A phenylalanine on a helix is the landmark of this site, with aliphatic side chains beside it and charged residues around the edges. The target was a rhodanese domain-containing protein from a Marinimicrobia bacterium, and the binder was an antibody Fv.

Target sequence: MFKKKAYFKCISITEAKAVIKSKNAAFVDIRDESSFSNSHIPNAIHLTKNNMDSFLKNKNKYDHLIVYCYHGILSRDAAEFFIKQGFKNVYSLNGGFSEYAQTQTELQRNNEAKEIL

Starting Fv: VH: EVQLQESGPSLVKPSQTLSLTCSVTGDYRPSFQSSWIRKFPGNKLEYMGYIFLLDYTVYHPSLKSRISITRDTSKNQHYLQLSSVTTEDTATYYCANGYTPYWGEGTLVTVSA VL: DIVLTQSPATLSVTPGDSVSLSCRASQSVGMDLHWYQQKSHESPRLLIKYADQRMSGIPSRFSGSGSGTDFTLSINSVETEDFGMYFCQQNSIFHHTFGGGTKLEIK

Predicted starting complex, target first:
Amino acid sequence: MFKKKAYFKCISITEAKAVIKSKNAAFVDIRDESSFSNSHIPNAIHLTKNNMDSFLKNKNKYDHLIVYCYHGILSRDAAEFFIKQGFKNVYSLNGGFSEYAQTQTELQRNNEAKEIL
Amino acid sequence: EVQLQESGPSLVKPSQTLSLTCSVTGDYRPSFQSSWIRKFPGNKLEYMGYIFLLDYTVYHPSLKSRISITRDTSKNQHYLQLSSVTTEDTATYYCANGYTPYWGEGTLVTVSA
Amino acid sequence: DIVLTQSPATLSVTPGDSVSLSCRASQSVGMDLHWYQQKSHESPRLLIKYADQRMSGIPSRFSGSGSGTDFTLSINSVETEDFGMYFCQQNSIFHHTFGGGTKLEIK
């Protein structure tokens, strides 16, 4: 099928936790500065206009990129762009930072409930 | 569904800067490639360049020294500025949006003394 | 940069004829080759994306084929509304390029 070998994958938070353990794996946050500064996935690279050219020149540094935006829609277009630029394995995080944040909140609540018991 | 409309002057003098606006209605997103294409007399098309995610721009090499593509996503607009124009820049200018894009209607710009 | 060479430059046919338009790339573009139709006083219209994917609303008499460097747009039984210019476009690398076009005209 056309472009199947160079196609990005849409992945869940659970899948992303597995991928990030791989060698040369990184989260890439494409949200604006205020959103990133407010809260972001730990160790995420904040991609901006000012560092885009440098990031693209250093594509061979990364074996896996997990791209996320706020809701998981914009990151699909970004992932497709990065595949066309020659990045090896590119993923779009389903639900974006919004779903990631909800998942972290749920984990915190469950841990607190266990501590009470 | 996306609709695009070019606006700006139809006549520009040599050495001036050509400035055009593209107004987009419908499904406009920052991730779309917002682009400009021109058709010369004789039906040759040239992809002038695009602005993409994070305002990253890519320009045709022959235009890089005098082209600027910008956008304002709050207005659903993107813009072309082409400096130091000559009569060879006379063309129909199209704005476009998307990877395999939707096209505007085009606007003829004549560069003449 | 990638040069797209379209042939023939002009193709004169009678309605009902079947035709093939050629686009050759100077280096491989994979499947990232697109076909446009432009009639007089109209904006270009995307017919085929990614070499062989016909756009919604495009008549089934239009089809695309090829990959890499050699691509073909086929029109099975040309209709009077099909006359005009046909362009191929690639966008597989940083900047996009168009072919020089093929004019489809009535004989």

All structures and outcomes here reflect how a predictive model saw the interface, and none was measured in a lab. Binder residues are marked HC (heavy chain) or LC (light chain), unmarked residues belong to the target, and numbering is sequential along each chain.

At the start, CDR-H2 lay across the landmark, Phe81, and nearby hydrophobic residues, while HC Arg29 paired with Asp77 and LC Asp32 with Lys84. Each step was compared with the parent sequence, meaning the best design up to that point.

## Step 1: HC 31 and LC 50

HC Ser31Leu replaced a serine that touched Leu74 and hydrogen-bonded to Asp77, and LC Tyr50Phe changed a ring that grazed Glu80 and Lys84. The pair was predicted to weaken binding greatly and was dropped. No reliable complex emerged. Both edits removed a hydroxyl near a target carboxylate, so either could have cost a polar interaction.

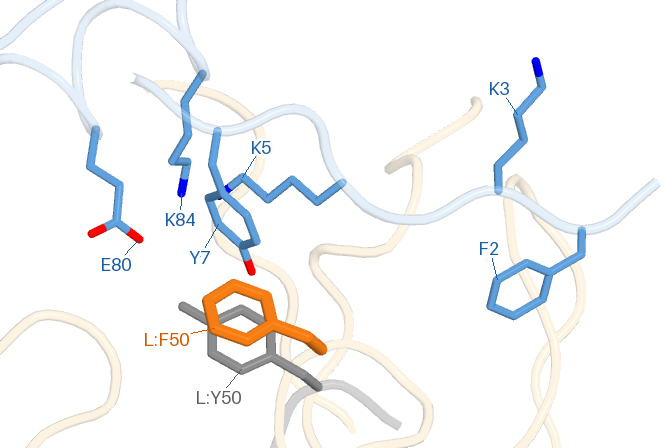
LC Tyr50Phe is shown near Glu80 and Lys84, with the old side chain gray, the new one orange and target residues blue. Dashes in these pictures mark polar contacts in a single prediction; some don't hold up in repeat predictions, and the text doesn't count them.

## Step 2: HC 54 and LC 53

HC Leu54Val shortened a residue resting against Leu47 and Thr48, while LC Gln53Glu altered one with no lasting contact. The modelled interaction got stronger, and this became the parent sequence. HC Val54 kept Thr48 and exchanged Leu47 for Ile30, whereas LC Glu53 stayed off the target. The compact valine may have fitted these loops better, though a longer-range charge effect could also have contributed.

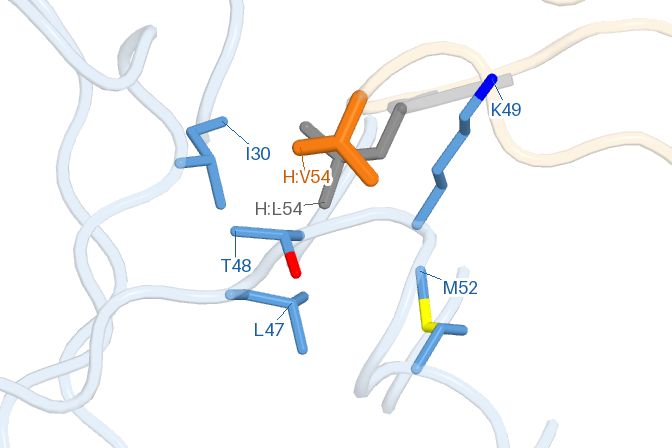
HC Leu54Val is shown with Ile30, Leu47 and Thr48.

## Step 3: HC 56 and LC 50

HC Tyr56Ala removed a ring that lay against Met52 and Asp53 and hydrogen-bonded to the latter. LC Tyr50Pro removed another, which in this parent touched Lys5 and hydrogen-bonded to Glu80. Together they were computed to be highly unfavorable. The Fv could not be placed with confidence, plausibly because neither replacement offered a tyrosine's broad surface or hydroxyl.

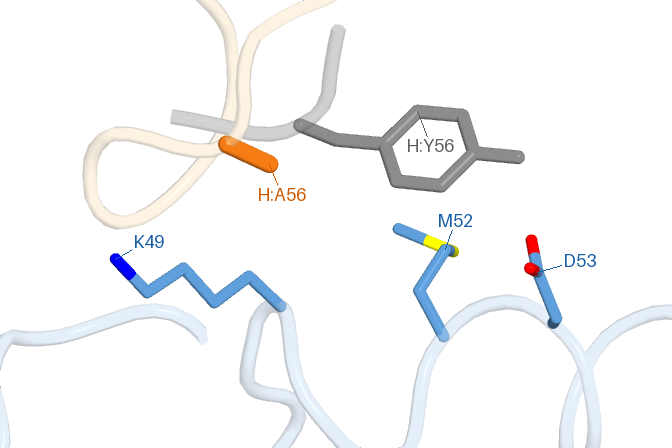
HC Tyr56Ala is shown with Lys49, Met52 and Asp53.

## Step 4: HC 31 and 52

HC Ser31Met lengthened a residue next to Leu74, and HC Phe52His changed the ring that met Phe81. These edits were predicted to be harmful. HC Met31 only brushed Leu74, while HC His52 still reached Phe81. New contacts from HC Phe32 to Leu74 and Ala78, and from HC Leu53 to Phe81, did not compensate. Methionine may have been too bulky, or histidine too polar for its partner.

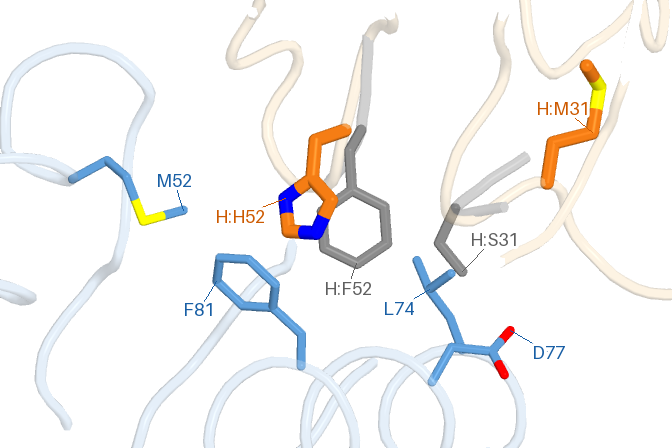
HC Phe52His and HC Ser31Met are shown with Leu74, Asp77 and Phe81.

## Step 5: HC 52 and 56

HC Phe52Ile put a branched side chain in place of the ring against Phe81, and HC Tyr56Phe deleted the hydroxyl bonded to Asp53. The modelled interaction got weaker. Both residues kept their neighbors, but the hydrogen bond vanished. HC Ser31 also left Leu74 and HC Val54 left Ile30, although HC Pro30 and HC Phe32 gained contacts. The missing hydroxyl was a reasonable suspect, without being tested alone.

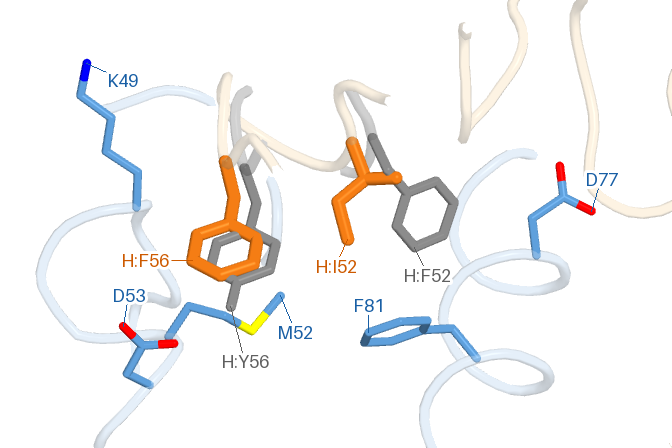
HC Tyr56Phe and HC Phe52Ile are shown with Met52, Asp53 and Phe81.

## Step 6: HC 30 and 53, LC 91

HC Leu53Gly removed a side chain nestled among Ile30, Met52 and Ala78. It came with HC Pro30Asp and LC Asn91Ile, at residues that skimmed Leu74 and Lys84, respectively. The set was predicted to weaken binding severely. With no dependable complex to inspect, one likely explanation was that glycine left a hydrophobic pocket empty.

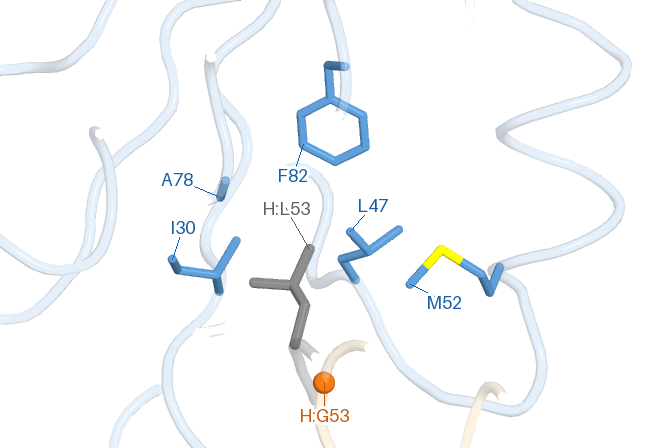
HC Leu53Gly is shown with Ile30, Met52, Ala78 and Phe82.

## Step 7: HC 29 and 56

HC Arg29Asp reversed the charge of a residue that by now only grazed Ile73, and HC Tyr56Val replaced the partner of Met52 and Asp53. This combination was computed to be very unfavorable, and the binding mode became uncertain. Valine could not supply the tyrosine's hydrogen bond, and the new aspartate may have been repelled by Asp77.

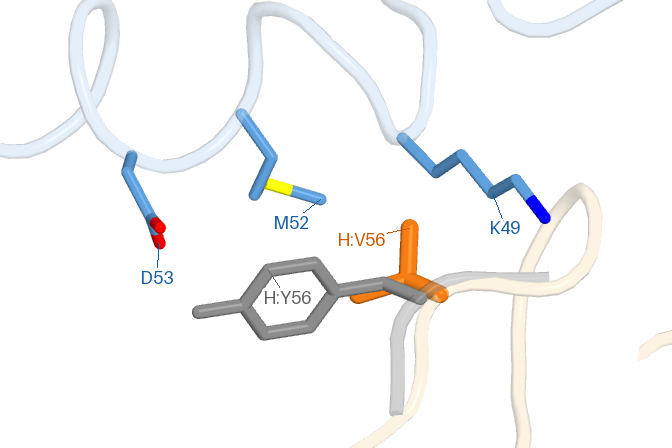
HC Tyr56Val, overlaid on the parent's pose, is shown with Lys49, Met52 and Asp53.

## Step 8: HC 52, 55 and 56

HC Phe52Leu, HC Asp55Ile and HC Tyr56Leu made CDR-H2 more aliphatic. The old residues had, in order, met Phe81, brushed Lys49, and engaged Met52 and Asp53. The modelled interaction got much weaker. HC Leu52 kept Phe81 and HC Ile55 reached Thr48, Lys49 and Met52, but HC Leu56 lost Asp53. The Fv shifted, bringing HC Phe32 onto the Phe81 helix while contacts from HC 31, 53 and 54 were lost. Added hydrophobic surface apparently could not replace a well-placed tyrosine.

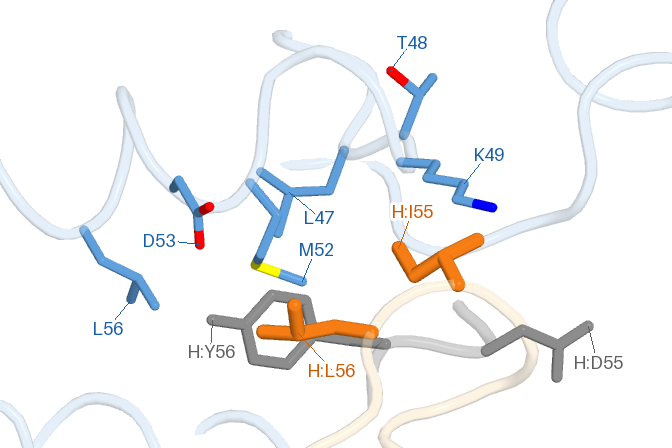
HC Tyr56Leu and HC Asp55Ile are shown with Thr48, Lys49, Met52 and Asp53.

## Step 9: HC 32 and 54, LC 52

HC Phe32Glu changed a residue that skimmed Asp77, HC Val54Ile enlarged one against Ile30 and Thr48, and LC Asp52Gln altered one that stood clear of the target. Predicted binding weakened. HC Ile54 added Leu47 and LC Gln52 reached Phe2, but HC Glu32 held no contact, HC Ser31 lost Leu74 and HC Leu53 lost Ile30. Repulsion between the glutamate and Asp77 may have unsettled the fit.

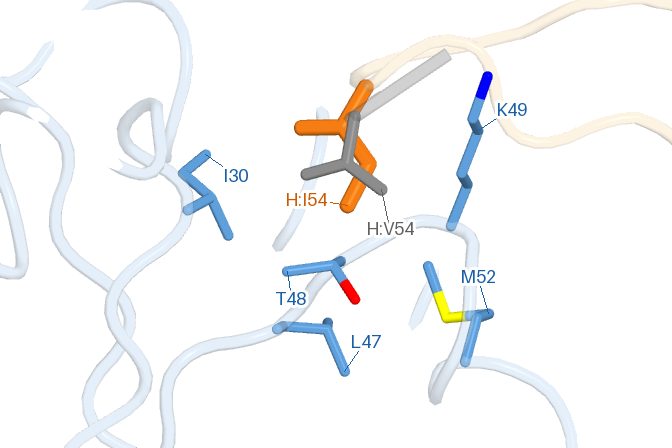
HC Val54Ile is shown with Ile30, Leu47 and Thr48.

## Step 10: HC 30 and 32

HC Pro30Ala and HC Phe32Arg replaced residues in glancing contact with Leu74 and Asp77, respectively. They were predicted to be harmless but brought no clear gain, so the parent sequence stayed. HC Ala30 lost touch, and HC Arg32 brushed Asp77 without forming a salt bridge. Elsewhere, HC Tyr56 reached Leu56 and HC Tyr99 reached Glu80. Neither edited position seemed to carry much of the interface.

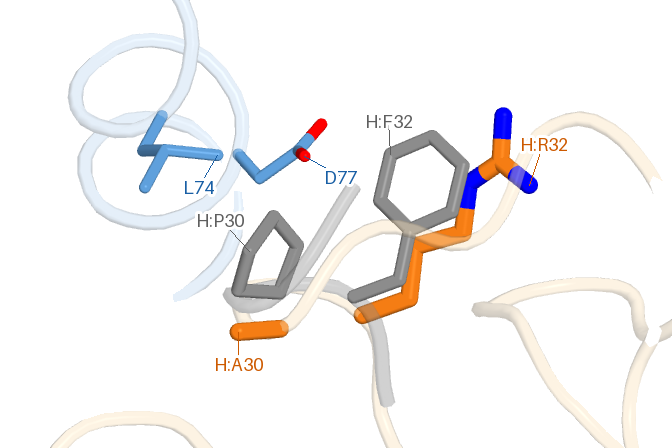
HC Phe32Arg and HC Pro30Ala are shown with Leu74 and Asp77.

## Step 11: HC 31 and 53

HC Ser31Lys put a charge beside Leu74, and HC Leu53Glu put one where leucine had met Ile30, Met52 and Ala78. The pair was predicted to be very harmful, leaving no trustworthy complex. Burying a carboxylate among nonpolar side chains is costly because it gives up water without gaining a partner, and the long lysine may have added crowding.

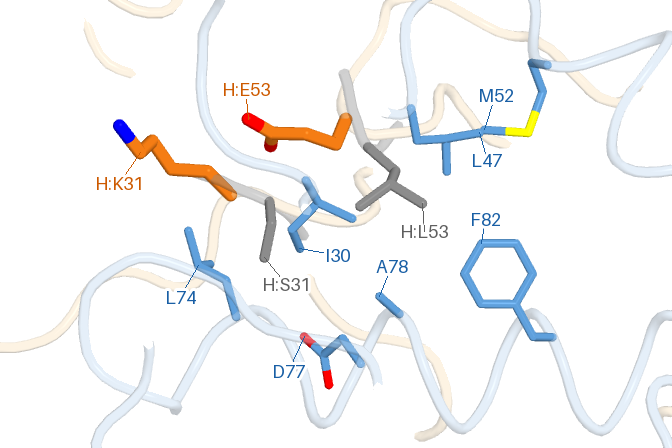
HC Leu53Glu and HC Ser31Lys are shown with Ile30, Met52, Leu74 and Ala78.

## Step 12: HC 53 and 98

HC Leu53Phe enlarged the residue against Ile30, Met52 and Ala78, and HC Gly98Arg added a side chain where there had been no stable contact. The edits were predicted to strengthen binding, and both were carried forward. HC Phe53 kept the leucine's partners and added Leu74, Phe81 and Phe82, while HC Arg98 only grazed Asp77. HC Phe32 gained Leu74 and HC Tyr99 lost Lys84. Better filling of the pocket was the likeliest reason, although the arginine's charge may have helped.

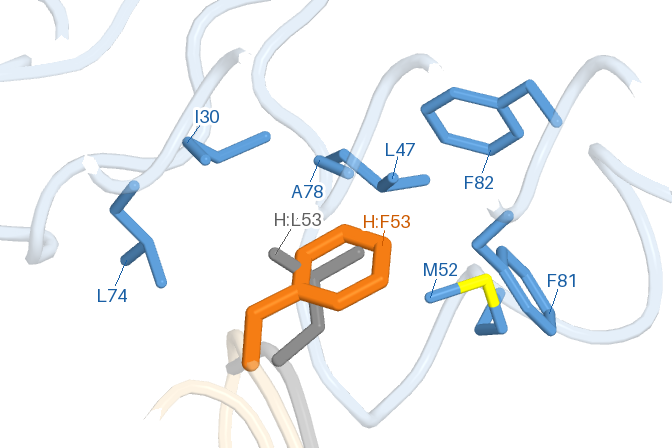
HC Leu53Phe is shown with Ile30, Met52, Leu74, Ala78, Phe81 and Phe82.

## Step 13: HC 52 and 55, LC 31

HC Phe52Ile returned at the Phe81 contact, along with HC Asp55Ala at a residue brushing Lys49 and LC Met31Asp at one against Lys4. The set was computed to be favorable and entered the parent sequence. The edited HC residues kept their contacts, LC Asp31 lay against Lys3, and HC Phe32 left Asp77. An acid may have suited the target's lysine-rich N-terminus, though no salt bridge appeared. Isoleucine was tolerated at HC 52 here, which pointed further toward the lost hydroxyl in step 5.

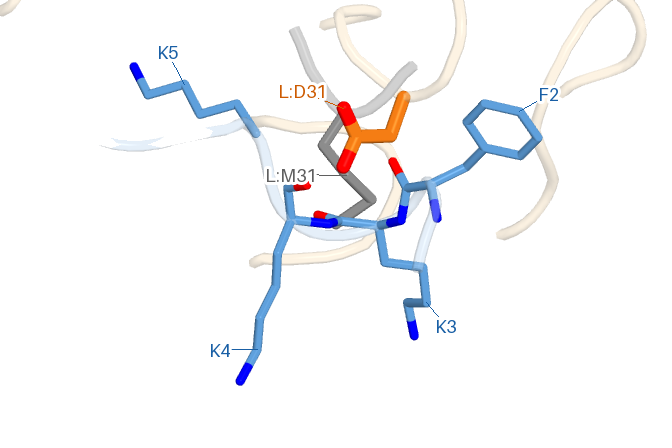
LC Met31Asp is shown with Phe2, Lys3, Lys4 and Lys5.

## Step 14: HC 53 and 56, LC 91

HC Phe53Arg replaced the ring in the pocket, HC Tyr56Asp replaced the hydrogen-bond partner of Asp53, and LC Asn91Asp changed a residue skimming Lys84. The modelled interaction got far weaker, and no convincing arrangement was found. Arginine would have brought charge into a nonpolar pocket, while HC Asp56 would have faced another acid.

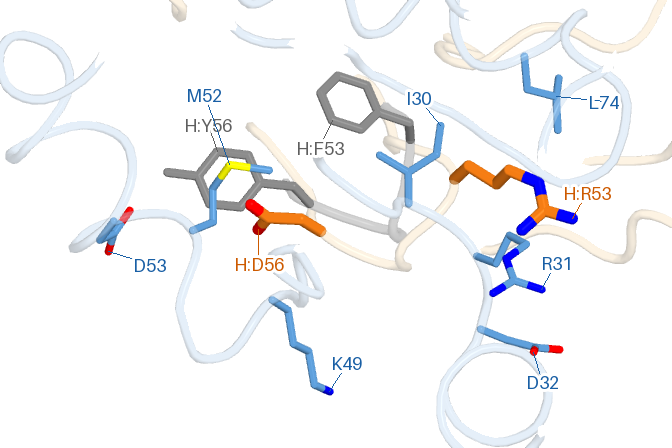
HC Phe53Arg and HC Tyr56Asp are shown with Ile30, Met52, Asp53 and Leu74.

## Step 15: HC 30 and 54, LC 91

HC Pro30Thr changed a residue then clear of the target, HC Val54Ile enlarged the contact with Ile30 and Thr48, and LC Asn91Asp was tried again near Lys84. Predicted binding was essentially unchanged, and the edits were not kept. HC Thr30 stayed clear, HC Ile54 added Leu47 and Met52, and HC Arg29 regained its salt bridge to Asp77. LC Asp91 paired with Lys84, but LC Asp32 lost that same lysine, so one bridge probably just replaced another.

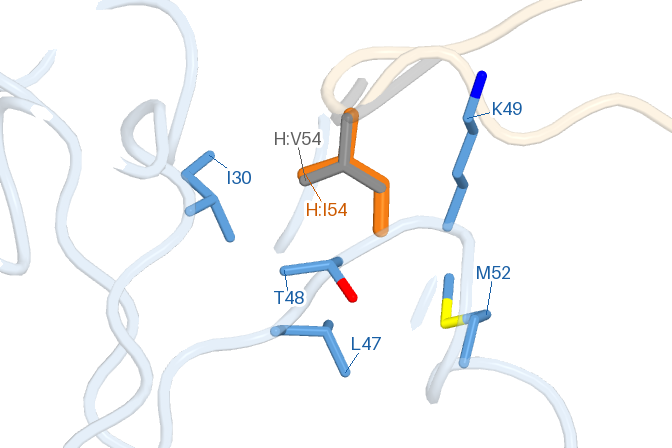
HC Val54Ile is shown with Ile30, Leu47, Thr48 and Met52.

## Step 16: HC 55, LC 31 and 94

HC Ala55Val enlarged a residue grazing Lys49, LC Asp31Arg reversed the charge next to Lys3, and LC Phe94Ser removed a ring resting on Leu56. Together they were predicted to weaken binding sharply. HC Val55 pressed against Lys49, but LC Arg31 lost contact and LC Ser94 only brushed Gln85. The Fv shifted, HC Phe32 changed partners, and HC Phe53 lost Met52 and Phe81. Repulsion from the lysines and loss of the LC ring could both have contributed.

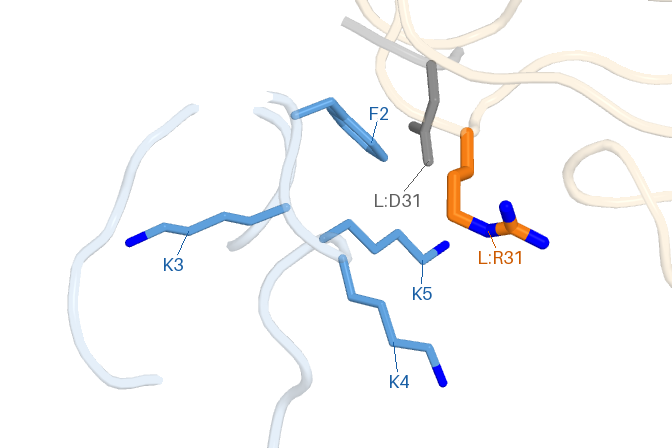
LC Asp31Arg is shown with Phe2, Lys3, Lys4 and Lys5.

## Step 17: HC 29, 32 and 99

HC Arg29Val and HC Phe32Gln replaced residues against Ile73 and Leu74, respectively, and HC Tyr99Lys replaced one that skimmed Glu80. These edits were predicted to be helpful and made a new parent sequence. HC Lys99 formed a salt bridge with Glu80, and HC Ser31 touched Leu74 again. HC Val29 and HC Gln32 made only light contacts. The charge pair was the most evident explanation, though it was never isolated.

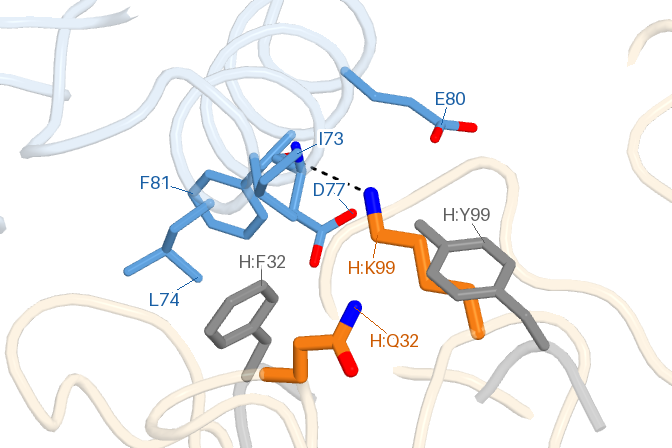
HC Tyr99Lys and HC Phe32Gln are shown with Leu74, Asp77 and Glu80.

## Step 18: HC 30 and 53

HC Pro30His changed a residue grazing Leu74, and HC Phe53Leu returned the pocket residue to its starting identity. The pair was computed to be strongly unfavorable, with no credible complex. Leucine had supported a complex earlier, so its smaller size was at best a partial explanation. The later edits may have made the design depend on the ring, or the histidine may have disturbed CDR-H1.

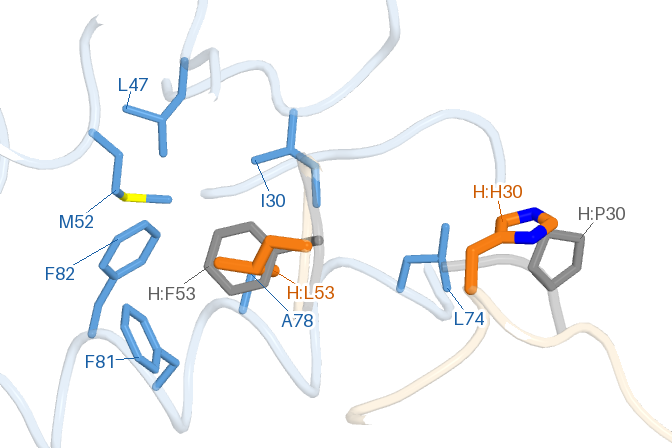
HC Phe53Leu and HC Pro30His are shown with Met52, Leu74, Phe81 and Phe82.

## The resulting design

The best design came from step 17 and combined the edits of steps 2, 12, 13 and 17. It had a confidently modelled interface and was predicted to bind far more strongly than the starting Fv.

Final Fv: VH: EVQLQESGPSLVKPSQTLSLTCSVTGDYVPSQQSSWIRKFPGNKLEYMGYIIFVAYTVYHPSLKSRISITRDTSKNQHYLQLSSVTTEDTATYYCANRKTPYWGEGTLVTVSA VL: DIVLTQSPATLSVTPGDSVSLSCRASQSVGDDLHWYQQKSHESPRLLIKYADERMSGIPSRFSGSGSGTDFTLSINSVETEDFGMYFCQQNSIFHHTFGGGTKLEIK

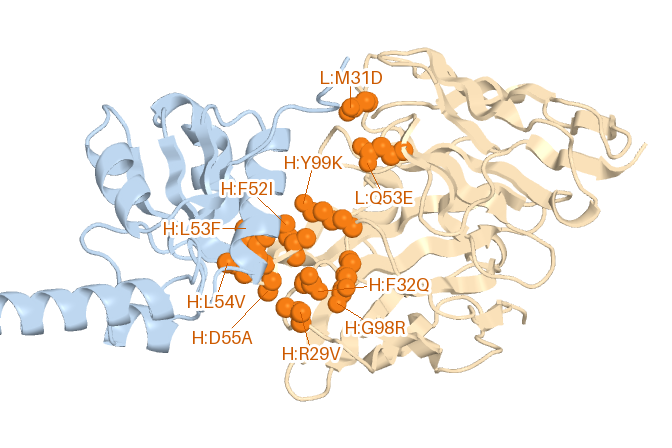
The whole final complex is shown with the target pale blue, the binder pale orange and side chains that differ from the start as orange spheres.

## What this target wants

Most edits came in groups, so these preferences are inferences. The predictions favored a large aromatic residue at HC 53, filling the pocket of Ile30, Met52, Leu74, Ala78, Phe81 and Phe82. Beside it, they favored tyrosine at HC 56, covering Met52 and Leu56 and hydrogen-bonding to Asp53. Every variant that replaced this tyrosine fared worse. Branched hydrophobic residues suited HC 52 against Phe81 and HC 54 against Ile30 and Thr48, and a small serine suited HC 31 beside Leu74.

Around that core, the predictions favored lysine at HC 99 and tyrosine at LC 50, both engaging Glu80. They also favored an acid at LC 31 near the N-terminal lysines, and a ring at LC 94 against Leu56, Phe81 and Gln85. LC Asn91 added a backbone hydrogen bond with Lys84.

They disfavored variants with glycine or a charge at HC 53, bulk at HC 31, acids near Asp53 or Asp77, or arginine facing the lysines. Extra contacts alone often brought no predicted gain, especially when existing ones were lost in exchange.